Researcher: Which surface of the target, acylphosphatase, does this nanobody cover? Here are the sequences.

Target: MSDEARITAWVRGRVQGVGFRWFTRENALEIGGLTGFALNLDDGRVQVVAEGPRENCHRLLDWLRSGDTPGRVDGVTEIWDTPRGGYEGFQVR

Starting nanobody: QLQLVESGGGLVQAGGSMRLSCAASRNIIDYFAGWHRQAPGKQRELVAKILDDVTLYADSVKGRFTISRDNTKNTVYLQMNSLKVEDTAVYYCAARELGSATRYWGQGTQVTVSS

Co-folded model of the target and the binder:
Amino acid sequence: MSDEARITAWVRGRVQGVGFRWFTRENALEIGGLTGFALNLDDGRVQVVAEGPRENCHRLLDWLRSGDTPGRVDGVTEIWDTPRGGYEGFQVR
Amino acid sequence: QLQLVESGGGLVQAGGSMRLSCAASRNIIDYFAGWHRQAPGKQRELVAKILDDVTLYADSVKGRFTISRDNTKNTVYLQMNSLKVEDTAVYYCAARELGSATRYWGQGTQVTVSS
Repeated sequence: MSDEARITAWVRGRVQGVGFRWFTRENALEIGGLTGFALNLDDGRVQVVAEGPRENCHRLLDWLRSGDTPGRVDGVTEIWDTPRGGYEGFQVR
Repeated sequence: QLQLVESGGGLVQAGGSMRLSCAASRNIIDYFAGWHRQAPGKQRELVAKILDDVTLYADSVKGRFTISRDNTKNTVYLQMNSLKVEDTAVYYCAARELGSATRYWGQGTQVTVSS
């Protein structure tokens, strides 16, 4: 079976109200094979959860750190885990 | 349904410029819009995306291509400068409504860059 993974990433910076969650979804769809969501947190961060092939999760994480995002990313902290399932597509929450 | 029609392609010499247009059949203000391209024997690849005033470009075209939109004309543009032979491809306009999984495509316009 494919090497499936889950990432949870917390993105700090000027990342709310700038289209960041929508571009994250669009990039996840372009990469393909990813389910999960991007969520504005009350403390100003964006939480990104993605499940799919490990290399595809890495590609999304690389984009979050690339400097090519909307707004300004000041840092990304992530954890890796096994997939939990249950997501329908990649959503903006 | 949304229809997209590309225009502006053709033959151009390397180092030249060309502007592509994509006319949408209705207002696309709440859509991600973009351009993709496909060279013969290769997979279709992203060139540029735009939502509102925020843009994103493929590395291979950064600094040379500019995506823009005119919401009063329901039109998306791709200004291509400093064209290279490797930019030769069929260019497709694409649009996806926010929150939708469905992407709409135009039929494409050929861009051929000669040396």

Modeller: The modelled site is one face of a helix and the loops beside it. The target's helix contributes W22, F23, R25, E26, N27, L29 and E30, and its loops add V18, G19, D68, T69 and P70. Every structure and every effect on binding here is computed, not measured. Numbering runs sequentially along each chain, with no antibody scheme, and all substitutions are in the binder.

Researcher: The first trial makes L51->Y in CDR2 and R96->G in CDR3, two of the binding loops. What do the old residues touch, and does binding get worse or better?

Modeller: The starting design cannot be placed reliably on the target, so none of its contacts are known. Binding is predicted to get worse. The variant's placement is uncertain too, and either the larger ring or the lost arginine could be responsible.

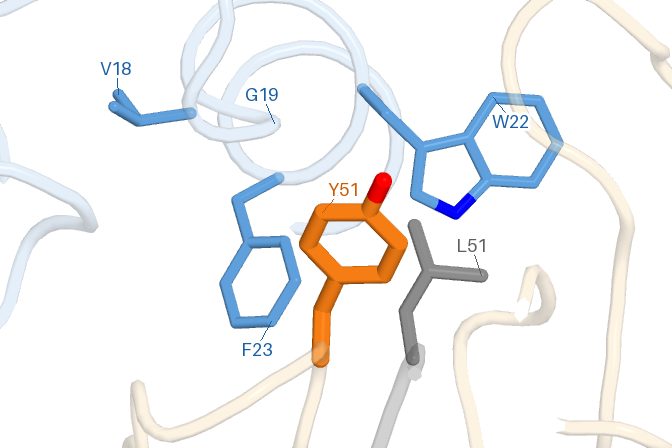
L51->Y, with the old side chain in gray, the new one in orange, and target residues V18, G19, W22 and F23 in blue. The close-ups each come from a single predicted structure, whose polar contacts are dashed; the text follows the consensus of the predictions, so the two can differ.

Researcher: Back to the starting design, then. Up, down or flat: how does F32->L in CDR1 affect predicted binding?

Modeller: Down. Leucine keeps the position hydrophobic but gives up the flat aromatic ring. That shape may matter, though there are no dependable contacts to confirm it.

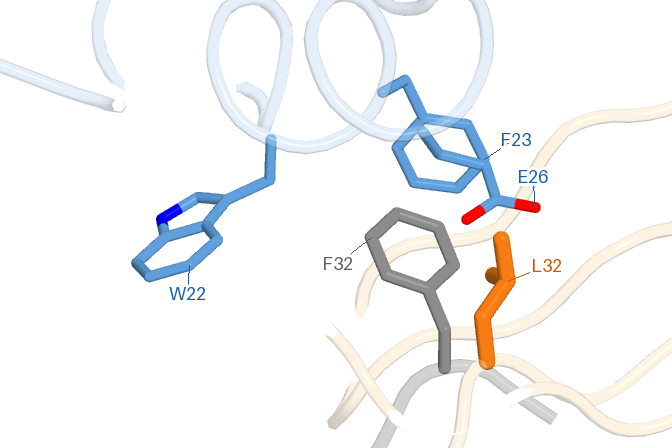
F32->L, shown with target residues W22, F23 and E26.

Researcher: Describe the change in predicted affinity from L56->G in CDR2 with R103->Y in CDR3.

Modeller: Predicted affinity falls relative to the start. Glycine removes a hydrophobic side chain and loosens the backbone, while tyrosine replaces a positive charge with a ring. The binding geometry stays unresolved, and the two effects cannot be separated.

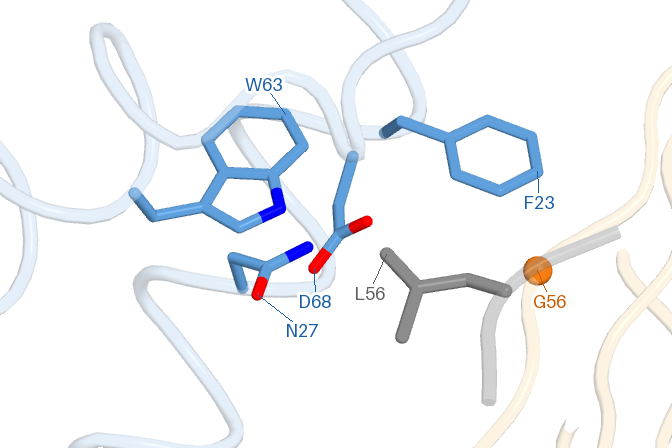
L56->G, shown with target residues F23, N27, W63 and D68.

Researcher: Does binding get worse or better with L98->D and S100->A, both in CDR3?

Modeller: Worse than the start, by the prediction. Aspartate puts a charge where a greasy side chain was, and alanine drops a hydroxyl. Either could carry a cost, but no trustworthy structure shows which.

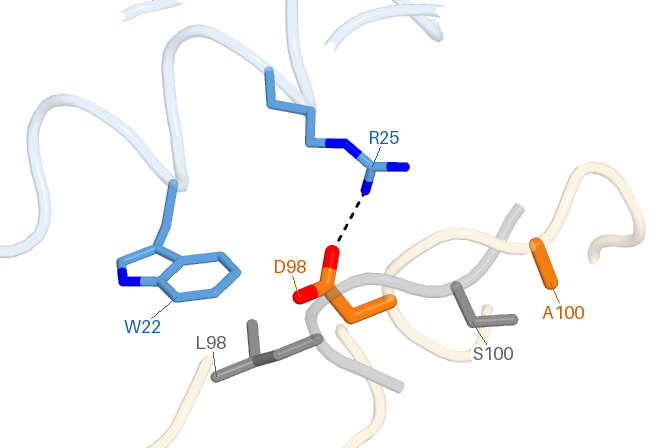
L98->D and S100->A, shown with target residues W22 and R25.

Researcher: Next is L51->I with L98->R. Is binding up, down or flat against the start?

Modeller: Down, as computed, again without a settled orientation. Isoleucine moves the side chain's branch next to the backbone, and arginine adds length and charge. Both charged replacements at binder position 98 come with another substitution, so they only hint that leucine suits it.

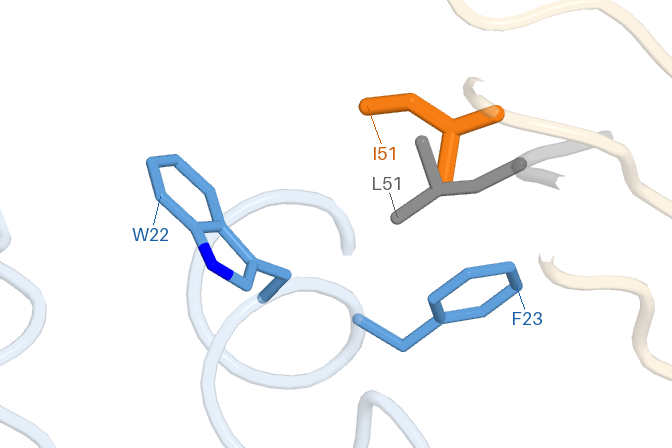
L51->I, shown with target residues W22 and F23.

Researcher: What happens to predicted affinity with F32->Y in CDR1 and A101->W in CDR3?

Modeller: It falls below that of the start. Tyrosine adds a hydroxyl to the ring, and tryptophan is much larger than alanine. The added bulk may be hard to accommodate, but the contacts are too uncertain to say.

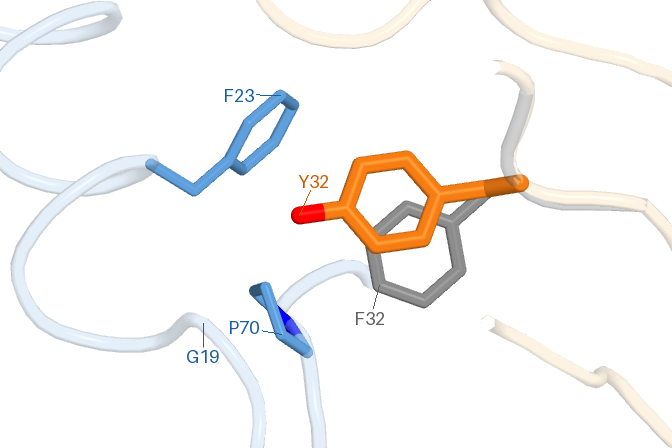
F32->Y, with the old binder laid onto the new pose and target residues G19, F23 and P70 drawn.

Researcher: Is binding worse or better when L51->I is paired with S100->K?

Modeller: It is expected to be worse than the start. Lysine brings a long, positive side chain into CDR3. With no reliable placement, its effect cannot be told apart from that of the isoleucine.

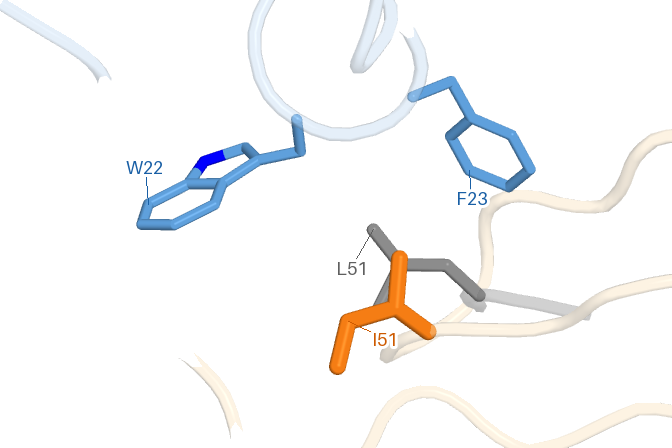
L51->I, drawn with the target's W22 and F23.

Researcher: Up, down or flat for L56->M together with L98->G?

Modeller: Down in the prediction, so the start remains the best design so far. Methionine is more flexible than leucine, and glycine frees the backbone. Floppier loops are a possible cause, though the structure offers no firm evidence.

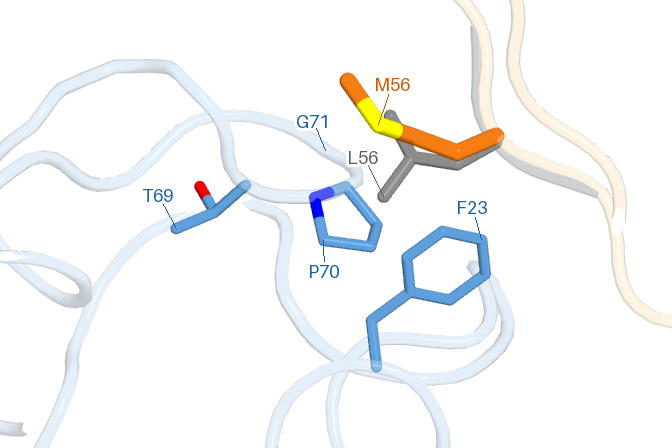
L56->M, with the old binder laid onto the new pose and target residues F23, T69, P70 and G71 drawn.

Researcher: Describe what F32->V alone does to predicted affinity.

Modeller: Predicted affinity falls. Valine's contacts are unknown, but like leucine it loses to phenylalanine as a single substitution. That suggests binder position 32 needs size or a ring as well as hydrophobicity.

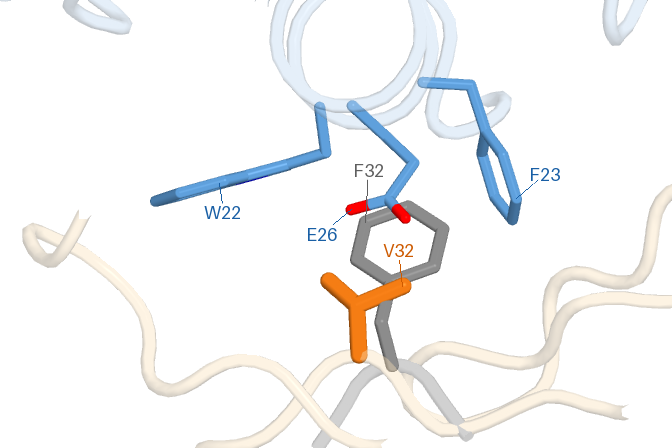
F32->V, shown with target residues W22, F23 and E26.

Researcher: Does K49->E in CDR2 make binding worse or better?

Modeller: Worse than the start, as modelled, and the variant has no dependable position on the target. The substitution turns a positive charge negative. Since the target site carries acidic E26, E30 and D68, repulsion is a reasonable inference.

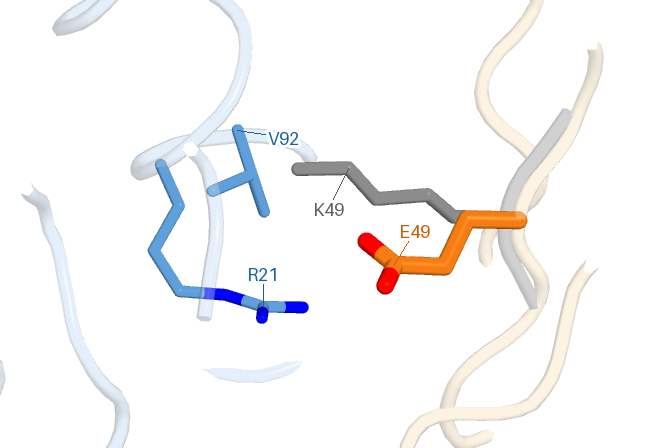
K49->E, with the old binder laid onto the new pose and target residues R21 and V92 drawn.

Researcher: How about F32->H with K49->N: up, down or flat?

Modeller: Predicted binding is down, with the contacts still undefined. Histidine offers a smaller, more polar ring, and asparagine removes the positive charge. Either change could account for the drop.

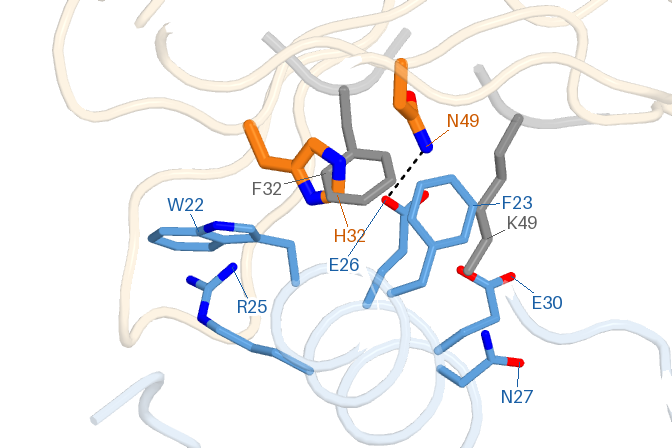
F32->H and K49->N, shown with target residues W22, F23, R25, E26, N27 and E30.

Researcher: How does predicted affinity change with F32->I and K49->H?

Modeller: It falls. Isoleucine has no ring, and histidine is mostly uncharged at neutral pH. No firm contacts explain the result, but it fits a preference for the binder's original phenylalanine and lysine.

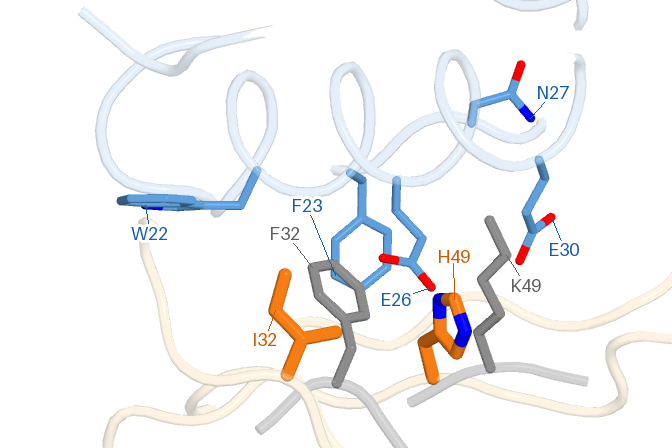
K49->H and F32->I, shown with target residues W22, F23, E26, N27 and E30.

Researcher: Does binding get worse or better with A33->L in CDR1, again made on the start?

Modeller: Better, by the prediction, and this becomes the best design so far. The nanobody now takes a definite position, yet its L33 makes no consistent contact with the target. The effect is presumably indirect: a larger side chain may fill space within the nanobody and steady the loop carrying F32.

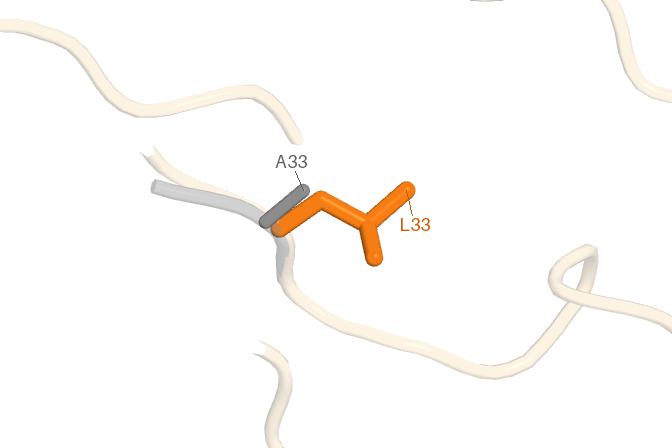
A33->L, with no target residue close enough to be drawn.

Researcher: With A33->L carried forward, take L51->I alone. What does the leucine touch, and is binding up, down or flat?

Modeller: The binder's L51 rests against the target's W22 and F23. Predicted binding is far down, and the variant can no longer be placed reliably. The two side chains are isomers, so shape is the likely cause: branching next to the backbone may spoil the fit against those rings. The substitution is dropped.

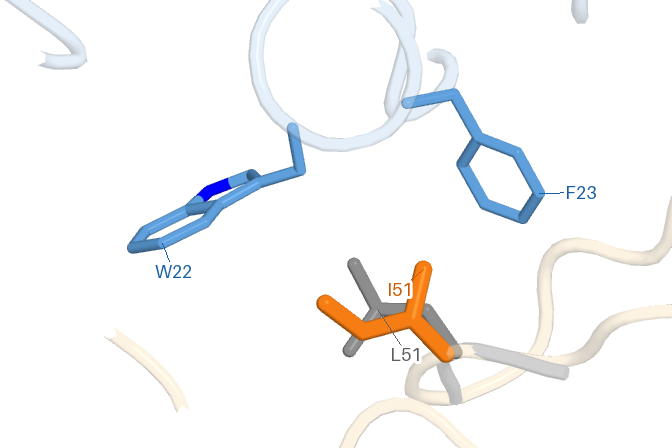
L51->I, with W22 and F23 of the target.

Researcher: Describe the change in predicted affinity from T55->A in CDR2 and R103->L in CDR3.

Modeller: In the best design so far, T55 has no lasting contact with the target, while R103 forms salt bridges with target E26 and E30. Predicted affinity rises sharply, and both substitutions are kept. Neither new residue touches the target consistently, so the contacts do not explain the gain. Exposed salt bridges often barely repay the cost of shedding water and fixing a long side chain, which might make this arginine dispensable. Either substitution could also help by reshaping its loop.

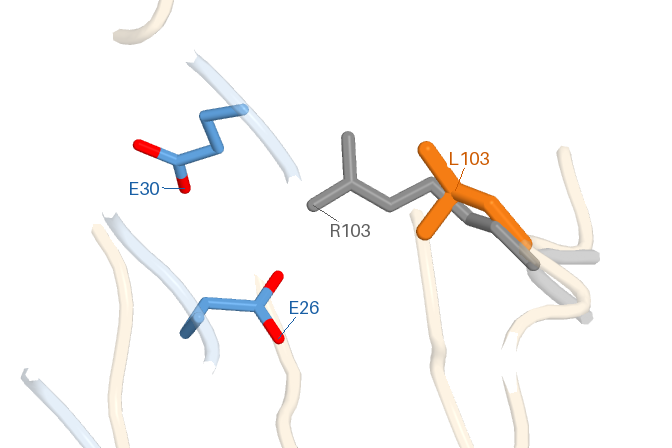
R103->L, shown with target residues E26 and E30.

Researcher: On that design, do L98->Y and G99->T in CDR3 make binding worse or better?

Modeller: The binder's L98 lies against target W22, and its G99 just grazes target W22 and R25. Binding is predicted to be far worse, and the placement becomes uncertain, so neither is kept. Both substitutions add bulk where the loop meets the helix. Crowding is plausible, but it cannot be pinned on one of them.

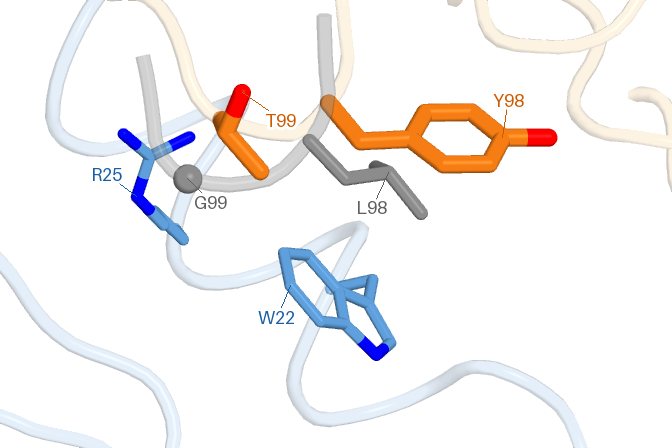
L98->Y and G99->T, shown with target residues W22 and R25.

Researcher: Up, down or flat: how does L51->F with G99->S affect binding?

Modeller: Beforehand, the binder's L51 sits against target W22 and F23, and its G99 brushes target W22 and R25. Predicted binding is up, and both are carried forward. The new F51 meets the same two rings, while S99 only skims target R25. A backbone hydrogen bond to that arginine also shifts from the binder's S100 to its L98. Phenylalanine may cover the aromatic pair more fully, or serine may settle CDR3 differently; the trial does not separate them.

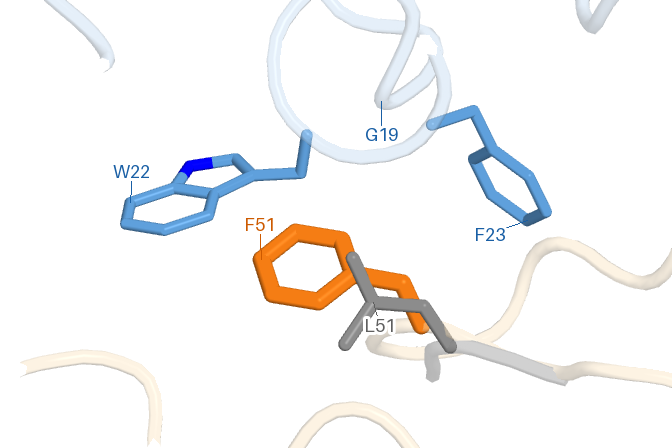
L51->F, shown with target residues G19, W22 and F23.

Researcher: Which design ranks best overall?

Modeller: The one carrying A33->L, L51->F, T55->A, G99->S and R103->L. It is predicted to bind far better than the start, and its interface is modelled with confidence.

Its sequence is: QLQLVESGGGLVQAGGSMRLSCAASRNIIDYFLGWHRQAPGKQRELVAKIFDDVALYADSVKGRFTISRDNTKNTVYLQMNSLKVEDTAVYYCAARELSSATLYWGQGTQVTVSS

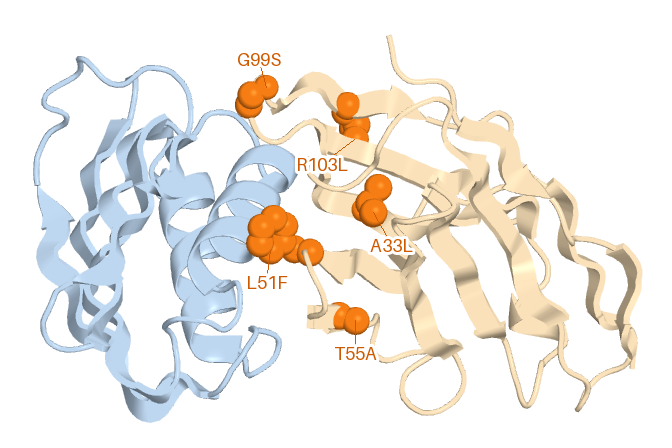
The whole final complex, with the target in pale blue, the binder in pale orange, and side chains that differ from the start as orange spheres.

Researcher: What does this target want from a binder?

Modeller: The predictions favor a hydrophobic cover over the target's W22 and F23. The binder's F32 and F51 contact both rings, with F32 also reaching target E26. Binder V54 and L56 lie against target F23, and L56 extends to the target's T69 and P70. Binder L98 covers target W22 while its backbone hydrogen bonds to target R25.

Around that core, they favor positive side chains facing the target's acids. Binder K49 leans on target F23 and forms a salt bridge with target E30. Binder R96 lies along target E26 and L29, pairing with the glutamate. In the binder's framework, K62 pairs with target D68, although binder D59 brings a like charge close to it.

Researcher: And what do the predictions favor keeping or avoiding?

Modeller: On the binder, they favor phenylalanine at 32 over leucine or valine, lysine at 49 over glutamate, and leucine at 51 over isoleucine, each shown by a single substitution. Evidence from pairs is weaker. It supports phenylalanine at 51 with a small serine at 99, and keeping L56, R96 and L98, and it warns against tyrosine at 98 with threonine at 99. Away from the direct contacts, the predictions favor leucine at 33, and alanine at 55 together with leucine at 103, even at the price of that position's salt bridges.